# Tuning an antibody against a DUF302 protein

The starting design is an antibody Fv that lays its CDR-H3 loop along a strand of its target, a DUF302 domain-containing protein from Roseobacteraceae, while its light chain meets nearby helices.

Target: AGATVFARVDHGAGAEGAGLELGPSQLLIFGNPKLGTPAMQANPLAGLFLPLKVLVYEDAGGQVWLAYEAPEETLDDLDGIDDDADYVARMTGALRKLTQAAAGG

Starting design: VH: EVQLVQSGAEVKEPGSSVKVSCKASGGSLYGFAVSWVRQAPGQGLEWMGVIIPSLGIINYAQKFQGRVTITADESTTTVYMELSSLRSDDTALYYCARGPPSPRIVGIPIGGPPPWGQGTLVTVSS VL: AIRMTQSPSSLSASVGDRVTITCRASQSVRYSLNWYQQKPGKAPKVLIYGADYLASGVPSRFSGSGSGTDFTLTISRLQPEDFATYYCQQLRTYPYSFGGGTKVEIK

Backbone model:
Amino acid sequence: AGATVFARVDHGAGAEGAGLELGPSQLLIFGNPKLGTPAMQANPLAGLFLPLKVLVYEDAGGQVWLAYEAPEETLDDLDGIDDDADYVARMTGALRKLTQAAAGG
Amino acid sequence: EVQLVQSGAEVKEPGSSVKVSCKASGGSLYGFAVSWVRQAPGQGLEWMGVIIPSLGIINYAQKFQGRVTITADESTTTVYMELSSLRSDDTALYYCARGPPSPRIVGIPIGGPPPWGQGTLVTVSS
Amino acid sequence: AIRMTQSPSSLSASVGDRVTITCRASQSVRYSLNWYQQKPGKAPKVLIYGADYLASGVPSRFSGSGSGTDFTLTISRLQPEDFATYYCQQLRTYPYSFGGGTKVEIK
Repeated sequence: AGATVFARVDHGAGAEGAGLELGPSQLLIFGNPKLGTPAMQANPLAGLFLPLKVLVYEDAGGQVWLAYEAPEETLDDLDGIDDDADYVARMTGALRKLTQAAAGG
Repeated sequence: EVQLVQSGAEVKEPGSSVKVSCKASGGSLYGFAVSWVRQAPGQGLEWMGVIIPSLGIINYAQKFQGRVTITADESTTTVYMELSSLRSDDTALYYCARGPPSPRIVGIPIGGPPPWGQGTLVTVSS
Repeated sequence: AIRMTQSPSSLSASVGDRVTITCRASQSVRYSLNWYQQKPGKAPKVLIYGADYLASGVPSRFSGSGSGTDFTLTISRLQPEDFATYYCQQLRTYPYSFGGGTKVEIK
């Protein structure tokens, strides 16, 4: 969908390396500069919340979750960014497409 | 797979209190959000409140504010809902259910949310 | 609190019919809406979460759509086991309110 995977952080492997217990937990960091740059031009603090991220983790009861911060919520708090901005809507759509595909739907 | 097992049915006098338990079969309450929902006979579902122990979040619907207390005991992996000053219209089935992991995070449970607790009938006799 | 208005409150339909149930929120809940099925004497069972994600084990004749304030649950070919009461719930803002329910009965 035009997005580039920037990084994958394996929190589970990190915990194991520190001798600590954590269920499976992986963070996928991805983005598209054509979406992120307009947000940061509007308010540079948007860079704190970008690129987009989806966490895949297993909770203590064995339920697997896909989790992300909704762009229309996190970015809307920043001056100069409206939750109905084109790039916010496209970010939201990218996250929903990715998580729907990952959930098998 | 997490299961939520609730305490048994109770018959209470008006003006008394009831405390319903909800035990999570997964061993830990960390990362769990547990909501309480009730259903009076022949009526719809009514959300009462939520606890997210790992985040220190507790929120009650305004209708129940001052009468409901939701607590968690991590040592027994059990969440409790206590409703005080009972009256006849508090007669209902009380359910515990797994809620979203945080109010600010979109959480998508693979396979859908786990089943609700089996329900606890609380009857307030007049 | 966000008020959820569910319609119709009841309907009668025949096996094989297409059934549509709507849920309207008093303010935007974006995609944070679940649909539940409840049969007498049983706890509610999730059918749809996040507006249009089909829960595992739920037949594909069930689908959800909508965002913001207007949401729809559709059963494309009603089966005998689908006669039940259906509820929507918003999960955007506490209190996580439910719609009033829709009872689907055999015609």

HC and LC mark the antibody's heavy and light chains, each numbered sequentially; residues without a chain label belong to the target. HC Val106, HC Ile108 and HC Ile110 form backbone hydrogen bonds with Tyr68, Leu66 and Val64, respectively. HC Arg98, HC Pro101 and HC Pro109 rest against Trp65, and the light chain makes salt bridges with Glu73, Asp83 and Arg96.

Every structure and outcome here is computed, not measured. Each design modifies the current lead, initially the starting design.

## HC Gly99→Tyr

How does this variant bind compared with the current lead?

Prediction: It binds more weakly. Like glycine, tyrosine at this CDR-H3 position only grazes Trp65. New contacts appear elsewhere, but HC Arg104 loses its salt bridge with Asp77, suggesting that the bulk rearranges the loop.

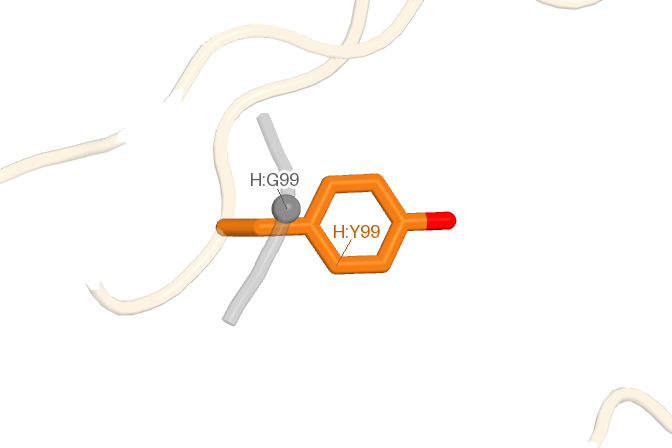
HC Gly99→Tyr, with the old side chain gray and the new orange; target residues, blue in other close-ups, are too distant to appear. Dashes in these pictures mark polar contacts in a single prediction; a bond that most other predictions lack is treated as absent in the text.

## HC Tyr30→Trp, HC Arg98→Tyr, LC Asp52→His

Do these changes make the antibody stick better?

Prediction: No, they make binding far worse. HC Tyr30 has no stable contact to lose, but the other changes remove charges that pair with Asp59 and Arg96. No reliable pose emerges, and no single change can be blamed.

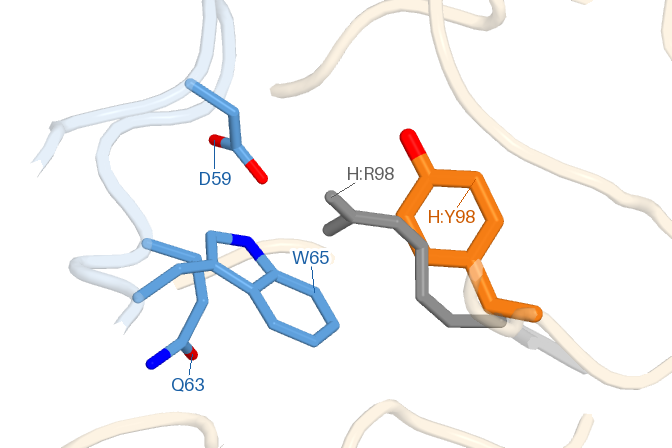
HC Arg98→Tyr beside Asp59, Gln63 and Trp65.

## HC Val106→Ile

Can this change be regarded as beneficial?

Prediction: No, it is detrimental. Isoleucine keeps the backbone bond with Tyr68 and also reaches Ala70. Contacts shift elsewhere, and LC Asp52 loses a hydrogen bond to Gln100, so the larger side chain may nudge the whole interface.

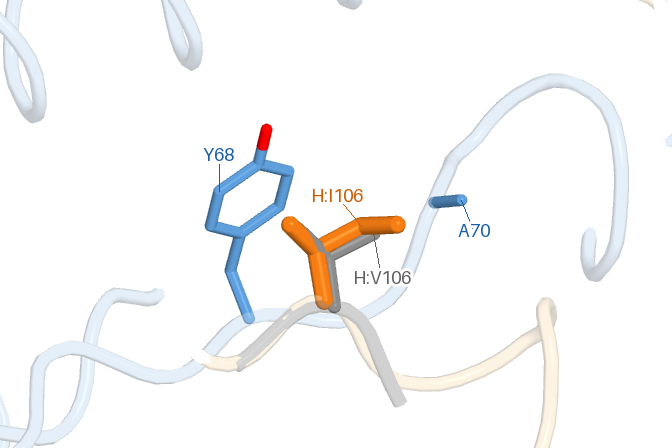
HC Val106→Ile beside Tyr68 and Ala70.

## HC Ile108→Phe, LC Asp52→Gln, LC Arg92→Tyr

What would you expect from these changes?

Prediction: Expect much weaker binding. The complex cannot be placed with confidence. Removing the salt bridges with Arg96 and Glu73 could be responsible, as could crowding a ring into isoleucine's place against Thr99.

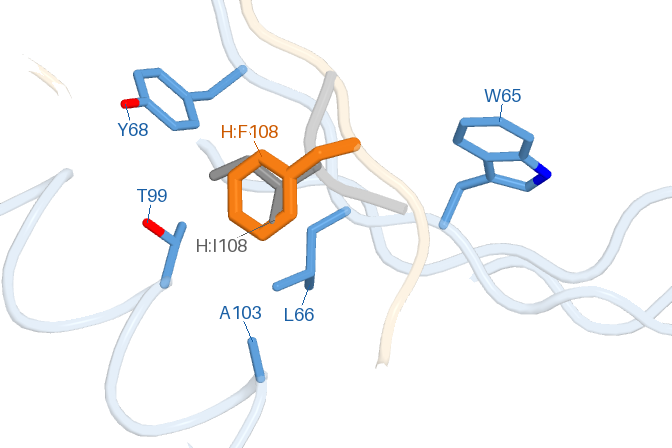
HC Ile108→Phe among Leu66, Tyr68 and Thr99.

## HC Pro109→Ser

Would binding suffer with this change?

Prediction: Yes, it would suffer. Serine touches Gln63 and Trp65 just as proline does, so the contacts leave the loss unexplained.

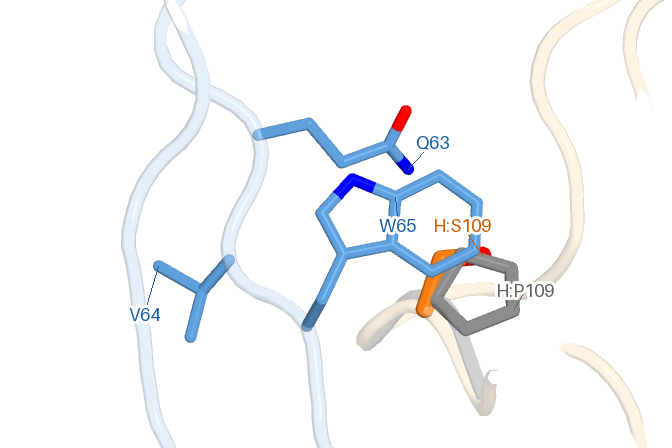
HC Pro109→Ser beside Gln63, Val64 and Trp65.

## HC Phe32→Tyr, HC Arg98→His, HC Pro101→Ala

How does this design compare with the current lead?

Prediction: It probably underperforms. The CDR-H1 tyrosine gains a hydrogen bond to the Gly61 backbone, but histidine gives up the Asp59 salt bridge and alanine loses proline's contact with Trp65. Their separate effects are unknown.

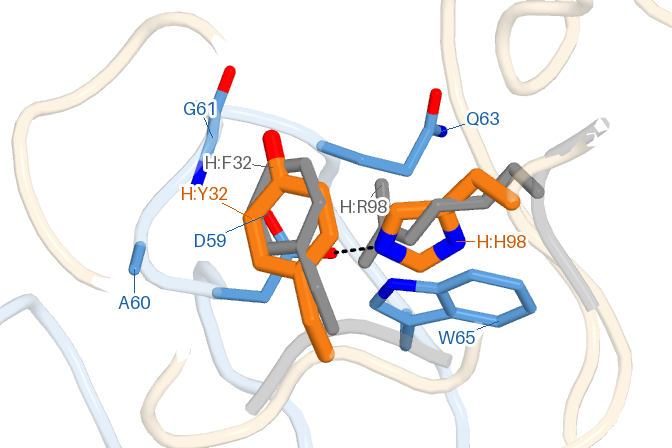
HC Arg98→His and HC Phe32→Tyr near Asp59, Gly61 and Trp65.

## HC Ile110→Met

How tightly does this variant bind relative to the current lead?

Prediction: It binds more weakly. Methionine preserves the backbone bonds and still meets Val64 and Leu66, but no longer Ala103. A branched side chain may fit this hydrophobic patch better.

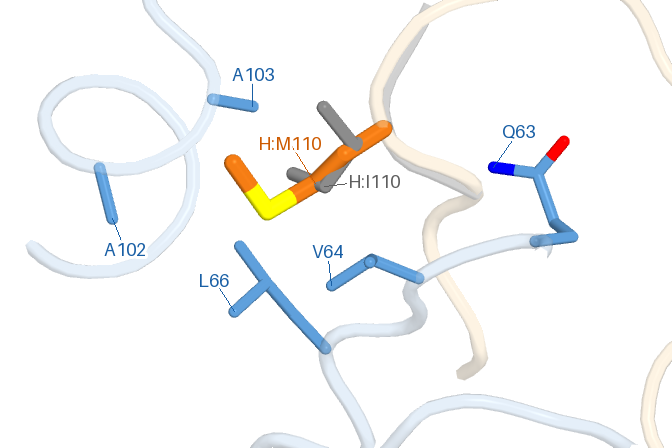
HC Ile110→Met among Val64, Leu66 and Ala103.

## HC Gly107→Leu

Does this change help the antibody stick?

Prediction: Yes, it improves binding. Glycine merely brushes the target strand, whereas leucine settles against Tyr57, Trp65 and Ala67. Burying that nonpolar surface apparently outweighs losing the salt bridge between HC Arg98 and Asp59. This design becomes the current lead.

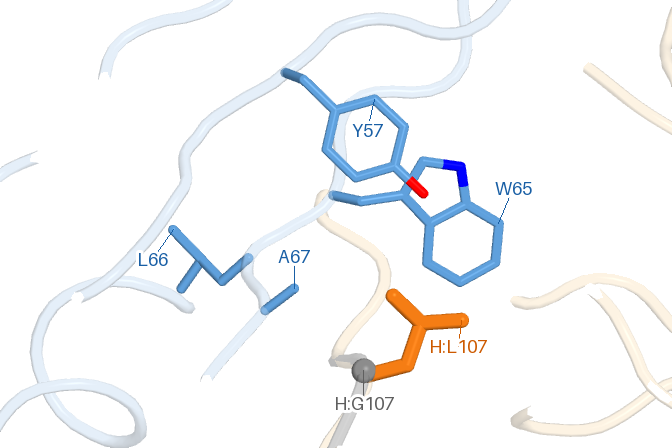
HC Gly107→Leu beside Tyr57, Trp65 and Ala67.

## HC Pro109→Gly

Is this change beneficial for engaging the target?

Prediction: No, it is inconsequential. Glycine gives up most of proline's contact with Trp65, while HC Ile108 gains contact with Leu66, perhaps compensating. The current lead keeps proline.

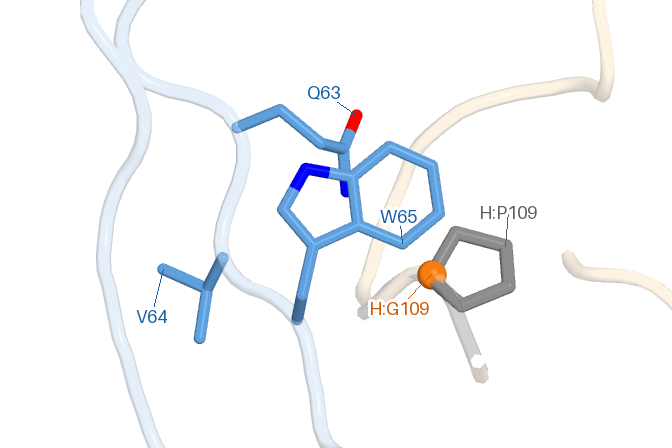
HC Pro109→Gly beside Gln63, Val64 and Trp65.

## HC Pro109→Thr

What would you expect with threonine here?

Prediction: Expect roughly unchanged binding. Threonine stays against Trp65 and hydrogen-bonds to Gln63, but HC Ile110 loses its own bond to Gln63 and its Ala103 contact. The trade appears even, and proline stays.

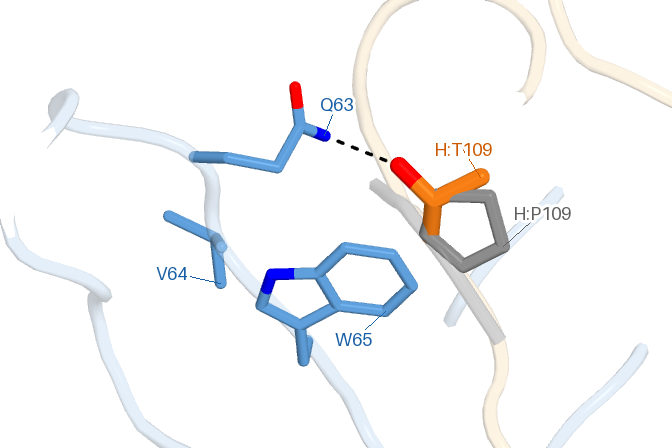
HC Pro109→Thr beside Gln63, Val64 and Trp65.

## LC Arg30→Asn

If this change were made, would binding suffer?

Prediction: No, it would improve. The CDR-L1 arginine forms salt bridges with Glu73, Asp76 and Asp83; asparagine simply touches Glu72 and hydrogen-bonds to Glu73. Meanwhile LC Arg92 settles against Glu73. Exposed salt bridges may repay little of the cost of ordering a long side chain, though the contacts alone do not explain the gain. This design becomes the current lead.

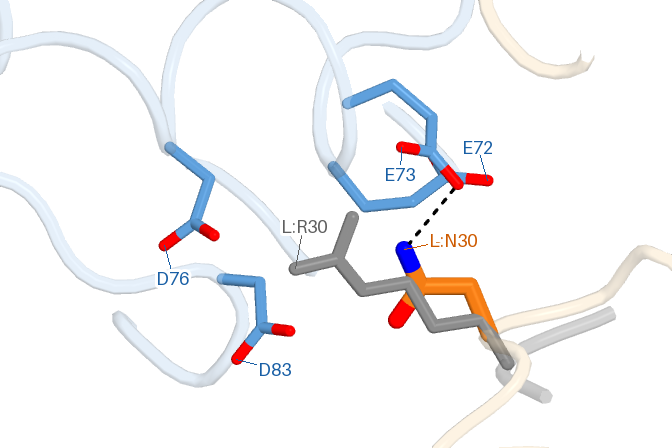
LC Arg30→Asn near Glu72, Glu73, Asp76 and Asp83.

## LC Asp52→Leu

How does this design fare against the current lead?

Prediction: It probably underperforms. The CDR-L2 aspartate pairs with Arg96 and hydrogen-bonds to Gln100, whereas leucine only leans on Arg96. Neighbouring LC Tyr53 also loses its bond to Thr99. This helix seems to favor an acidic partner.

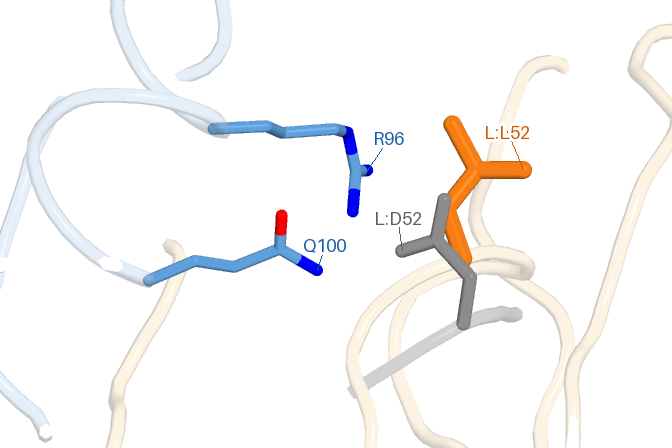
LC Asp52→Leu beside Arg96 and Gln100.

## LC Ser32→Asn

How does this variant's binding compare?

Prediction: It binds about as the current lead does. Asparagine turns a glancing CDR-L1 contact with Glu73 into a hydrogen bond, perhaps redundant because LC Asn30 and LC Arg92 already engage that glutamate. Serine stays.

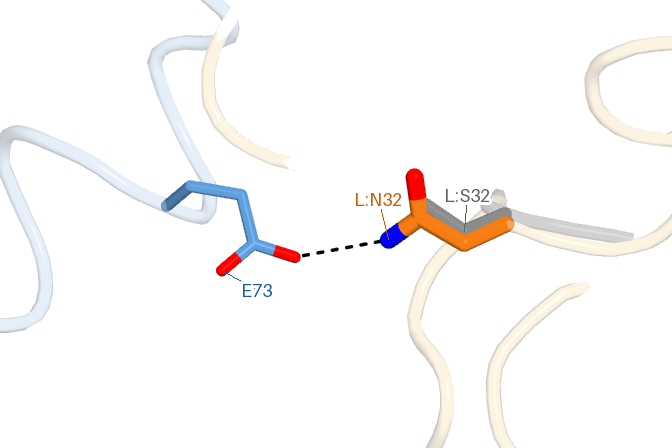
LC Ser32→Asn beside Glu73.

## HC Ile110→Val

Does valine make the antibody stick better?

Prediction: No, binding stays roughly where it is. Valine retains the backbone bonds and the contacts with Val64, Leu66 and Ala103, consistent with a preference for branching here. Isoleucine stays.

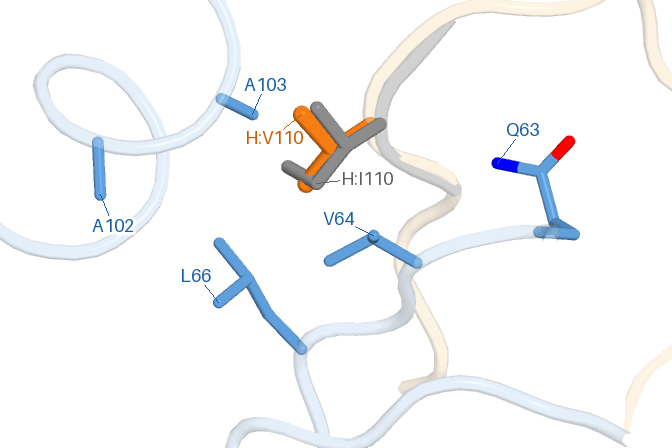
HC Ile110→Val among Val64, Leu66 and Ala103.

## HC Ile52→Val, HC Ile108→Val, HC Pro114→Phe

Can this combination be regarded as beneficial?

Prediction: Yes, it is beneficial. HC Phe114 reaches Trp65, where proline has no lasting contact. HC Val108 keeps hold of Leu66 but lets go of Thr99, and HC position 52, in CDR-H2, has no stable contact either way. The aromatic contact plausibly helps, but its effect is not isolated. All three changes enter the current lead.

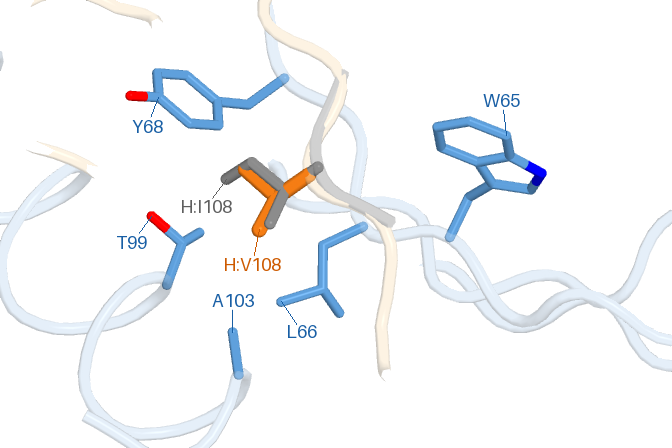
HC Ile108→Val among Leu66, Tyr68 and Thr99.

## HC Phe32→Ile, LC Tyr31→Asp, LC Tyr53→Trp

What would you expect from this combination?

Prediction: Expect far weaker binding. LC Tyr53 hydrogen-bonds to Tyr68 and Thr99 and lies along the helix; tryptophan retains only contact with Gln100. LC Asp31 keeps Arg96 but loses Thr92, and LC Asp52 loses its bonds to Gln100. HC Ile32 still meets Trp65, so the light-chain changes are likelier causes, though unproven.

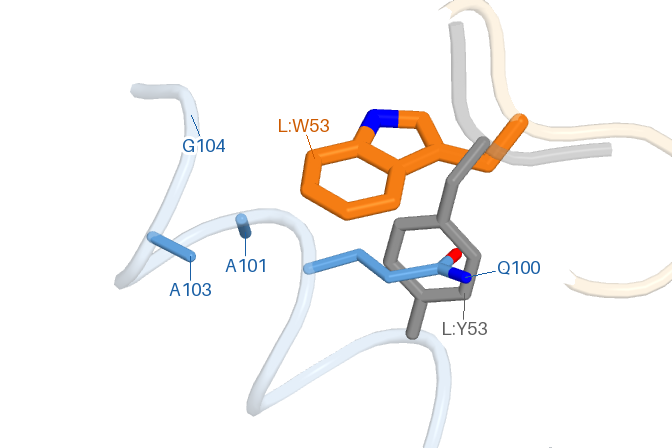
LC Tyr53→Trp near Gln100 and Ala103, with the old binder laid onto the new pose.

## HC Leu107→Met, HC Val108→Ile, LC Asn30→Arg

Would binding suffer with these changes?

Prediction: No, it would hold steady. Methionine keeps Trp65 but loses Ala67, isoleucine adds Tyr68 and Thr99, and arginine restores its salt bridges. Gains and losses may cancel, and the current lead stands.

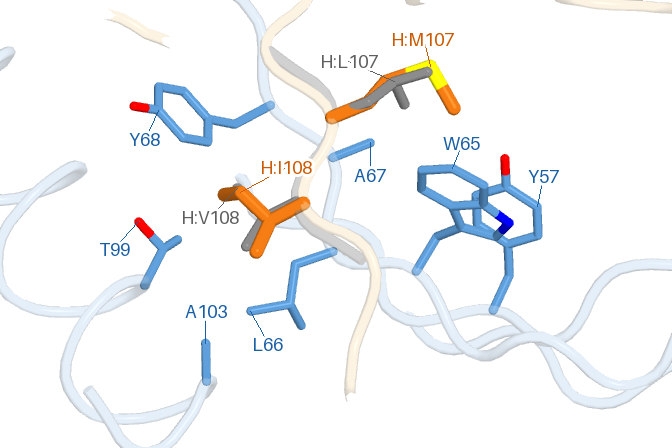
HC Val108→Ile and HC Leu107→Met near Trp65, Ala67, Tyr68 and Thr99.

## What this target wants

The best design carries HC Ile52→Val, HC Gly107→Leu, HC Ile108→Val, HC Pro114→Phe and LC Arg30→Asn. Its interface is confidently modelled, and its predicted binding is far better than the starting design's.

Final design: VH: EVQLVQSGAEVKEPGSSVKVSCKASGGSLYGFAVSWVRQAPGQGLEWMGVIVPSLGIINYAQKFQGRVTITADESTTTVYMELSSLRSDDTALYYCARGPPSPRIVLVPIGGPFPWGQGTLVTVSS VL: AIRMTQSPSSLSASVGDRVTITCRASQSVNYSLNWYQQKPGKAPKVLIYGADYLASGVPSRFSGSGSGTDFTLTISRLQPEDFATYYCQQLRTYPYSFGGGTKVEIK

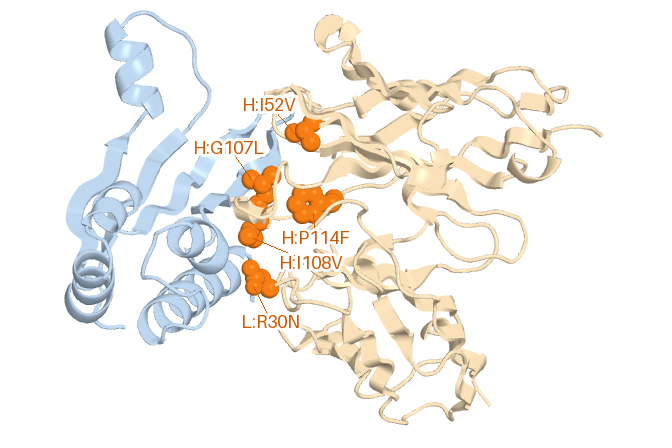
The final complex, with the target pale blue, the binder pale orange and the changed side chains as orange spheres.

The predictions favor a CDR-H3 that pairs its backbone with the target strand and carries compact, branched side chains: valine at HC 106, and valine or isoleucine at HC 108 and HC 110. They also favor hydrophobic cover for Trp65, most clearly from HC Leu107 and possibly from HC Phe114. HC 109 tolerates glycine or threonine once that leucine is present, although serine hurts in the starting design.

Against the helices, the favored designs keep HC Arg104 with Asp77, LC Arg92 and a polar LC Asn30 with Glu73, and LC Asp52 with Arg96, flanked by LC Tyr31 and LC Tyr53. The predictions argue against tyrosine at HC 99, isoleucine at HC 106, methionine at HC 110, removing the charge at LC 52 and, less certainly, replacing those light-chain tyrosines.